Side-chain edits to a minibinder against a Penicillium subrubescens protein

A helical surface that mixes aromatic and aliphatic side chains with histidines and charged groups poses a chemical problem: a partner must cover the nonpolar parts without stranding polar groups away from water. The site considered here, on the fungal N-terminal domain-containing protein of Penicillium subrubescens, was such a surface. All structures and binding outcomes below were computed rather than measured.

Target sequence: MSDPTSVAGTAVGVASLGLQVCDKIVSYCQAWRGFDRDIQTLSQKADGLRIPLQWLRGLLANFQAIDIAISKDIEEKLQQIEEVSKRLKEAIAQFASKGSGNTAAIRAQFKKATYPFRKDGLRDMSSDLDSLHLSLHTVLHA

Starting 65-residue minibinder: NDELDNLRFKFDAYREVHRAYRRVYERARREGALSPEEERENERILQEMEQEKQRAKERIERAAQ

Predicted complex (target, then binder):
């Protein structure tokens, strides 16, 4: 009897999680409207991974019946994508909680005033996007 | 240059997924696992991926001038 949480279905779910966090990072960065280099870099990296993750999800879904040769080794590599994506999701939630807001103009001025305290978190998220990119490469060369 | 590095980051990711998709598709064709309709749809998807990859490469080339 096939398991409703099949290997291929799990892989599609992991790719979808990665896509969700990249989309949220882009949306969060757009809310700042500034030209700060750290915000621009974070936004550009997340945006650069959106379409490749959409394609990975499509690859997994379109060839699910073949199971695209997903093995235990591939499942372990997909775990790396999942781990980084969960860290990014938690970081975004922390930023959203601190910046929870009302109108964009008022919140943007508040965000600028608190930006120096957030810059290390932005750099940590940028490093996690580099790790997500590396994990994508690792999975695709399995 | 940060802009160029980010464009290369994007291009590398596009190239990797396109290669993987083509590899898996060609395997599926060899094994007779695809209907003619599925073959047409996946050929369309691969062509779209190639076009997006070429656009990303062109942006790198313009930025590198």
């Amino acid at each position: 009897m096939s398991d409703p949480t099949s290997v291929a279905g799990t892989a599609v779910g992991v790719a979808s999680l990665g896509l969700q966090v990249c989309d949220k990072i882009v949306s969060y960065c757009q809310a700042w409207r500034g030209f700060d280099r750290d915000i621009q870099t974070l936004s550009q990296k997340a945006d650069g991974l959106r379409i490749p993750l959409q394609w990975l999800r499509g690859l997994l879904a379109n060839f699910q019946a073949i199971d695209i040769a997903i093995s235990k080794d591939i499942e372990e590599k997909l775990q790396q994508i999942e781990e980084v994506s969960k860290r990014l999701k938690e970081a975004i939630a922390q930023f959203a909680s601190k910046g929870s807001g009302n109108t964009a103009a008022i919140r943007a001025q508040f965000k600028k005033a608190t930006y120096p305290f957030r810059k290390d978190g932005l750099r940590d998220m940028s490093s996690d996007l580099d790790s997500l990119h590396l994990s994508l490469h690792t999975v695709l060369h399995a | 240059n940060d802009e160029l590095d980010n464009l290369r980051f994007k291009f590398d990711a596009y190239r990797e997924v396109h290669r993987a998709y083509r590899r898996v598709y060609e395997r599926a064709r060899r094994e007779g696992a695809l209907s003619p309709e599925e073959e047409r749809e996946n050929e369309r998807i691969l062509q779209e991926m190639e076009q997006e990859k070429q656009r990303a490469k062109e942006r790198i080339e313009r930025a590198a001038q």

The starting design met the target mainly through its first helix. A script chose the edits, and each candidate was built from the running best, initially this design.

The first candidate combined A to I at position 13, in the first helix, with M to Y at position 49, in the second. Binder A13 had rested on target P52, and M49 on target W55. Against the running best, predicted binding was weaker. No reliable bound arrangement emerged. Either larger side chain may have crowded the interface, but their effects could not be separated.

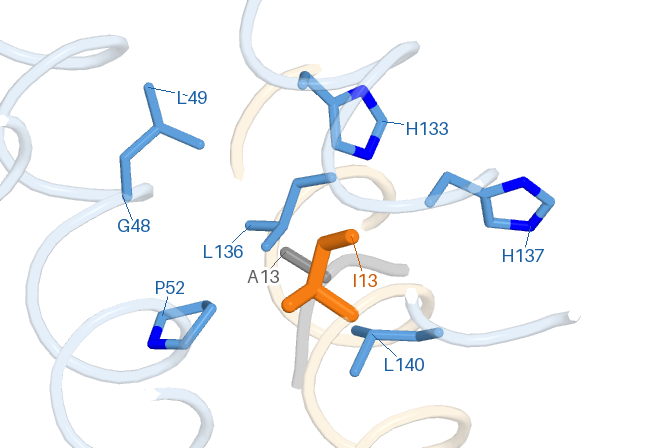
A to I at position 13 (old side chain gray, new orange), with target G48, L49, P52, H133, L136, H137 and L140 in blue. Only one of the repeated predictions is pictured each time, with dashes for its possible hydrogen bonds; some don't hold up in repeat predictions, and the text doesn't count them.

The next paired V to F at position 24, in the first helix, with M to E at position 49. The valine had touched target F63, and the methionine target W55. As for this pair, the binder was predicted to bind far worse. Its placement was uncertain. An oversized ring beside F63 or a carboxylate against W55 could have been responsible.

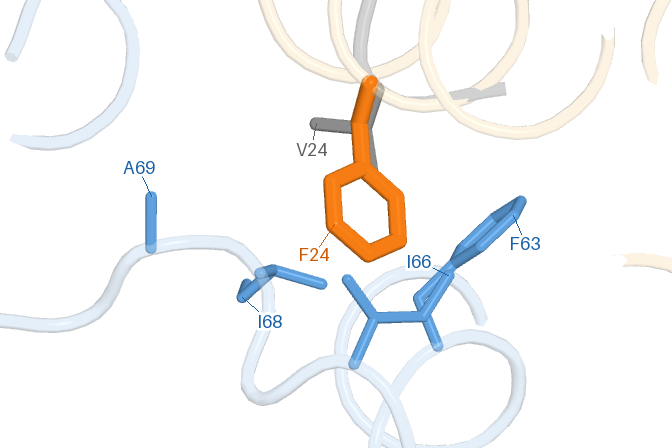
V to F at position 24, overlaid on the earlier pose, with target F63, I66, I68 and A69.

V to S at position 17 changed a first-helix residue seated among target P52, W55 and L140. The effect on modelled binding was strongly detrimental. No dependable pose remained, probably because a small, polar serine could not fill this nonpolar hollow as valine had.

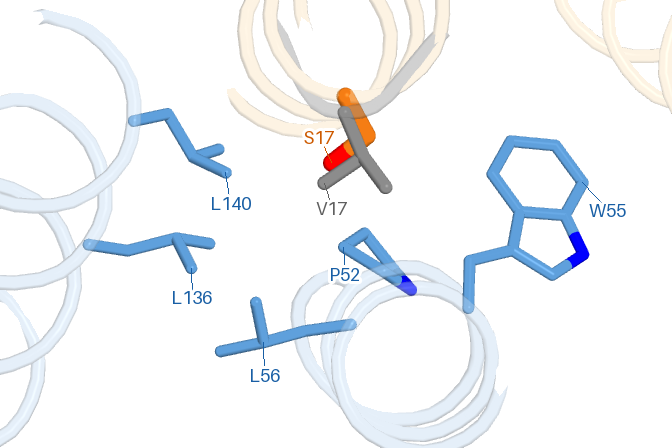
V to S at position 17, overlaid on the earlier pose, with target P52, W55, L56, L136 and L140.

M to Q at position 49 replaced the thioether lying against target W55 with an amide of similar reach. With this edit, the binder was expected to bind less readily. The glutamine's contacts could not be assigned with confidence, leaving the cause unclear.

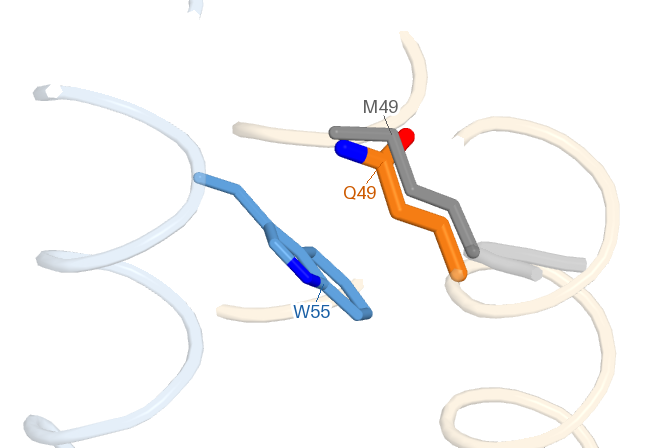
M to Q at position 49, with target W55.

R to S at position 23 shortened a first-helix side chain that had hydrogen-bonded to the backbone of target L140. The edit was predicted to reduce affinity. The complex was poorly defined, and serine presumably could not span the distance that arginine had bridged.

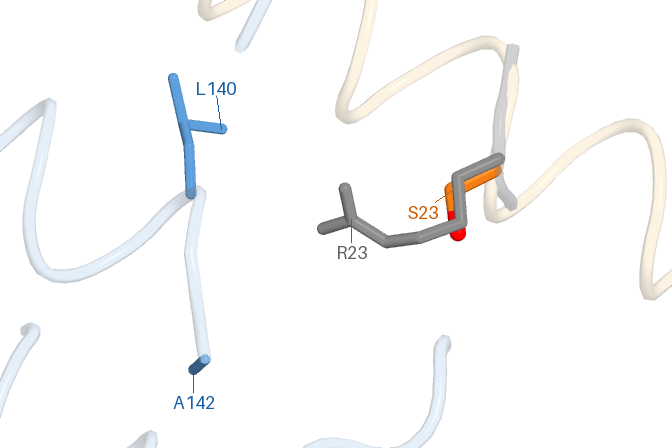
R to S at position 23, overlaid on the earlier pose, with target L140 and A142.

D to V at position 12 altered a first-helix residue that only grazed target H133. Relative to the running best, computed binding was weaker. No trustworthy pose was obtained. So marginal a contact explained little, although the lost charge might have mattered.

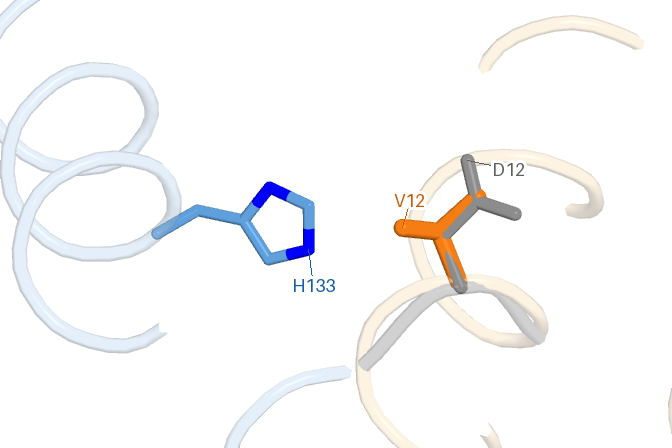
D to V at position 12, with target H133.

A to K at position 33 fell in the binder's loop, where alanine had no persistent contact with the target. As for this edit, the binder ended up binding better in the prediction, and the candidate became the running best. The lysine also lacked a steady partner, but the pose shifted and binder F9 gained a backbone hydrogen bond to target H133. The benefit therefore appeared indirect.

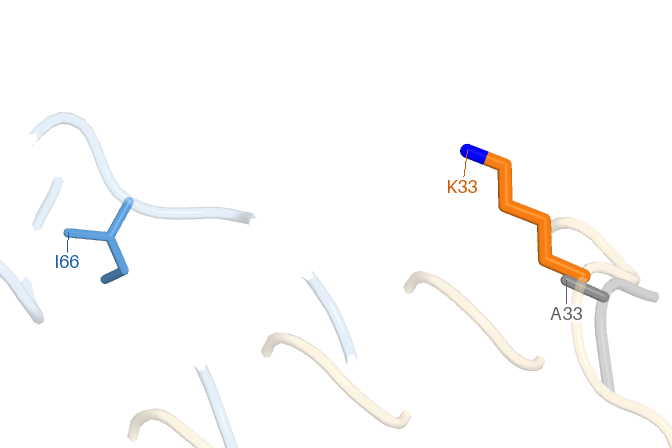
A to K at position 33, with target I66.

F to N at position 9 replaced a first-helix ring that lay against target K45, L49 and H133, at the residue making that backbone hydrogen bond. The effect on predicted binding was severely detrimental. The binder could no longer be placed reliably, suggesting that a short amide was a poor substitute for the ring's broad nonpolar face.

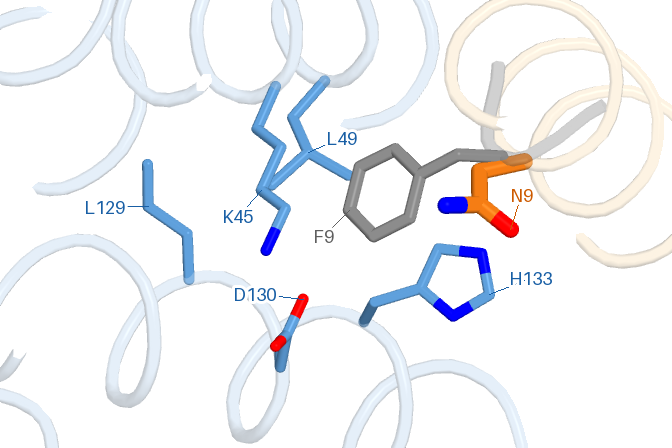
F to N at position 9, overlaid on the earlier pose, with target K45, L49, L129, D130 and H133.

Y to F at position 14 removed the hydroxyl from a first-helix ring covering target I51, P52 and W55. So edited, the binder was expected to bind far less readily. Its pose was unresolved. The tyrosine had shown no hydrogen bond to the target, so the contacts did not explain so large a loss.

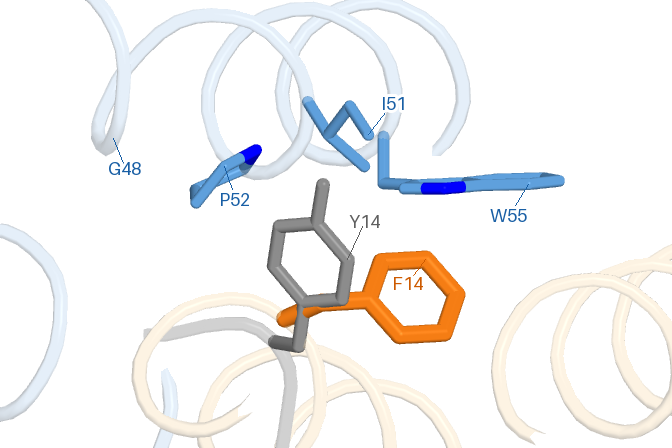
Y to F at position 14, with target G48, I51, P52 and W55.

L to F at position 34 enlarged a loop residue that leaned on target F63. The prediction classed it as strongly affinity-reducing. No convincing complex formed in the model; perhaps the rigid ring did not fit the space that leucine had occupied.

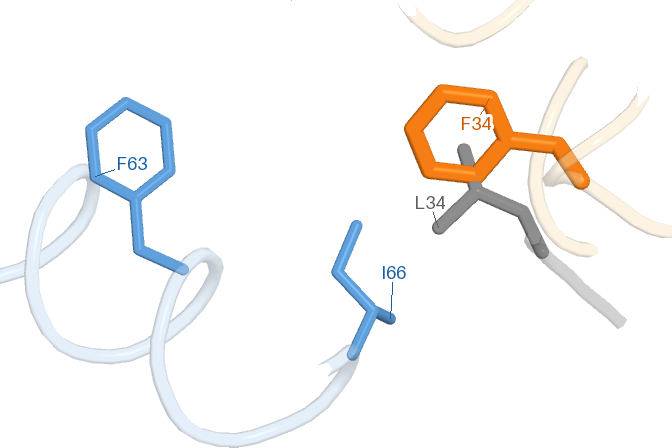
L to F at position 34, with target F63 and I66.

M to Q at position 49 was then applied to the design carrying K33, in which the methionine still touched target W55. Against the running best, predicted binding was stronger, and the edit was carried forward. Glutamine kept the W55 contact, and binder H18 now also met that ring. Because the same edit had been unfavorable in the starting design, its value seemed to depend on K33, possibly through the shifted pose.

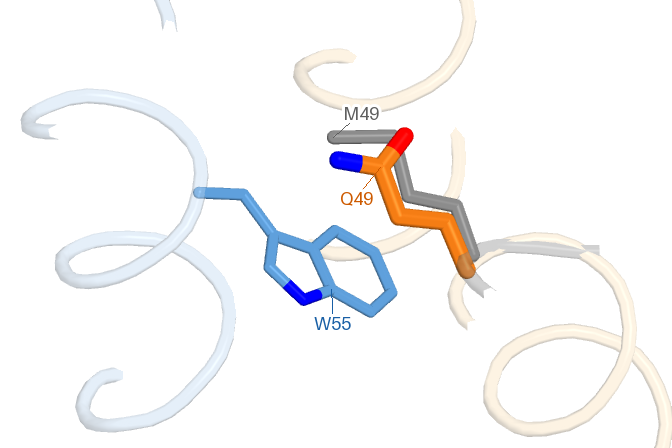
M to Q at position 49, with target W55.

I to V at position 45 trimmed a second-helix residue that just brushed target N62. As for this edit, the binder was predicted to bind about as well as before, and it was not retained. Valine made no lasting target contact, and binder H18 lost its contact with target W55, which suggested that neither interaction contributed much.

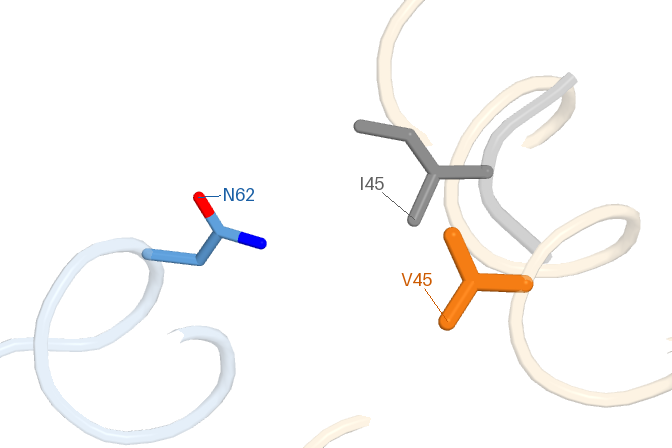
I to V at position 45, with target N62.

Y to N at position 14 exchanged the ring over target I51, P52 and W55 for a small amide. The effect on computed binding was highly detrimental. No credible pose was found. Since phenylalanine had also fared poorly, the position seemed to need the whole tyrosine, with neither a ring nor a polar group sufficient alone.

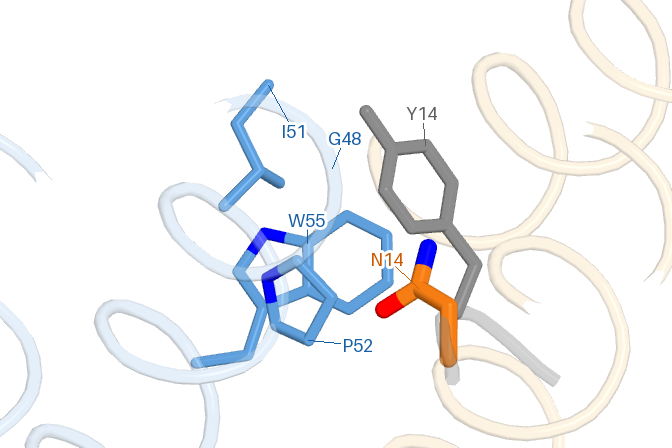
Y to N at position 14, overlaid on the earlier pose, with target G48, I51, P52 and W55.

Another candidate joined K to L at position 10 with A to S at position 28, both in the first helix. The lysine had touched target G48, and the alanine target F63. With these edits, the binder was expected to bind much less readily. Both new residues kept those partners, but binder N6 no longer nestled against target Q44, binder F9 lost its backbone hydrogen bond to target H133, and binder H18 left target W55. These scattered losses suggested a change in how the helix sat, attributable to neither edit individually.

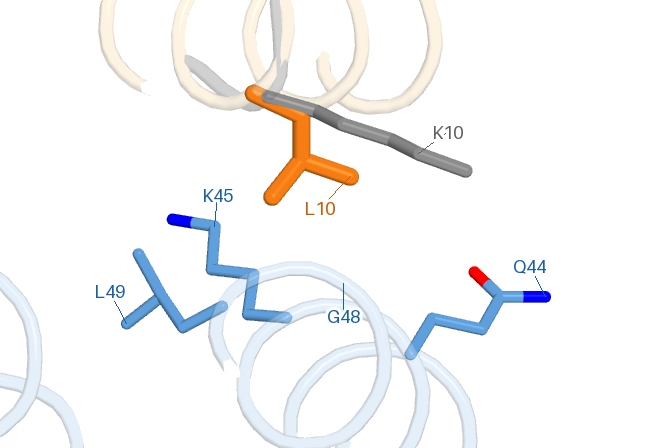
K to L at position 10, with the old binder overlaid on the new pose and target Q44, K45, G48 and L49.

Y to L at position 25 replaced a first-helix aromatic residue in contact with target F63. The edit was predicted to reduce affinity sharply. The bound geometry became uncertain, plausibly because leucine lacked the reach and flat face that tyrosine had offered the target ring.

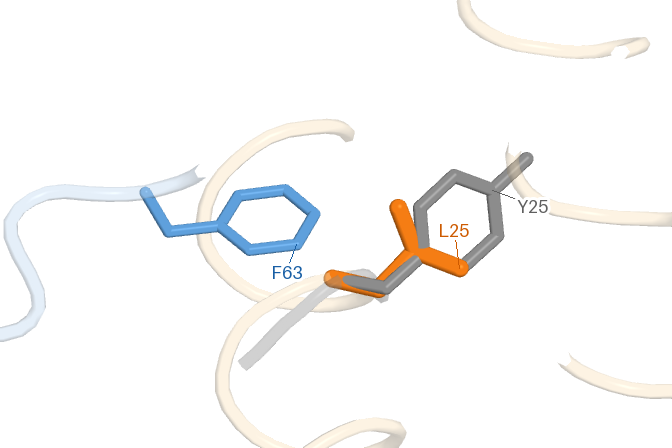
Y to L at position 25, overlaid on the earlier pose, with target F63.

E to I at position 16 came together with V to I at position 24, both in the first helix. In the running best, the glutamate lay against target H137 and hydrogen-bonded to target H141, while the valine touched target L59 and F63. Compared with that design, predicted binding was far stronger, and both edits were kept. Binder I16 retained the H137 contact without the hydrogen bond, I24 additionally reached target I70, and binder A13 lost a backbone hydrogen bond to target H133. Greater nonpolar burial probably outweighed the lost bonds, although neither edit was tested alone.

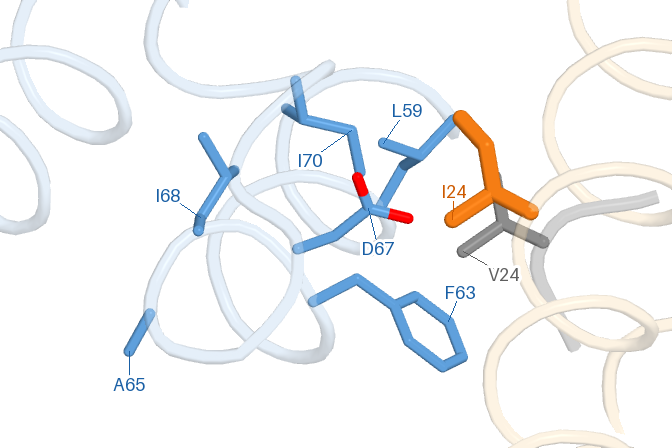
V to I at position 24, with target L59, F63, A65, D67, I68 and I70.

That candidate was the overall best, carrying I16, I24, K33 and Q49. Its modelled interface was well defined, and its predicted binding far exceeded that of the start. In this complex, binder K33 touched target I66 and hydrogen-bonded to its backbone, and binder R27 formed a salt bridge with target D67.

Final sequence: NDELDNLRFKFDAYRIVHRAYRRIYERARREGKLSPEEERENERILQEQEQEKQRAKERIERAAQ

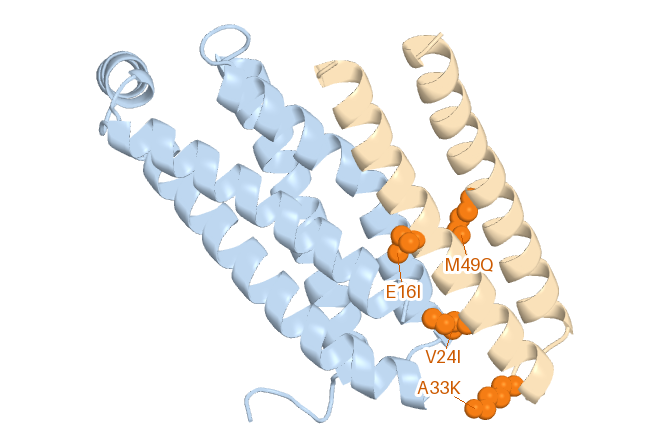
The final complex, with the target pale blue, the binder pale orange and side chains differing from the start as orange spheres.

Overall, the predictions favored a binder helix with a closely fitted, largely nonpolar face. Single edits pointed to an aromatic F9 against target K45, L49 and H133, a tyrosine at position 14 over target I51, P52 and W55, a nonpolar V17 among target P52, W55 and L140, and an aromatic Y25 and aliphatic L34 beside target F63. Isoleucines at positions 16 and 24 were favored as a pair. Around this core, the predictions preferred a long hydrogen-bond donor at position 23, aspartate over valine at 12, lysine at 33 and, only once that lysine was present, glutamine at 49. They disfavored small polar residues at binder positions 9, 14, 17 and 23, phenylalanine at 14 or 34, and leucine at 25. Added bulk at 13, a ring at 24, tyrosine or glutamate at 49, leucine at 10 and serine at 28 were less certain liabilities, having appeared only in paired edits.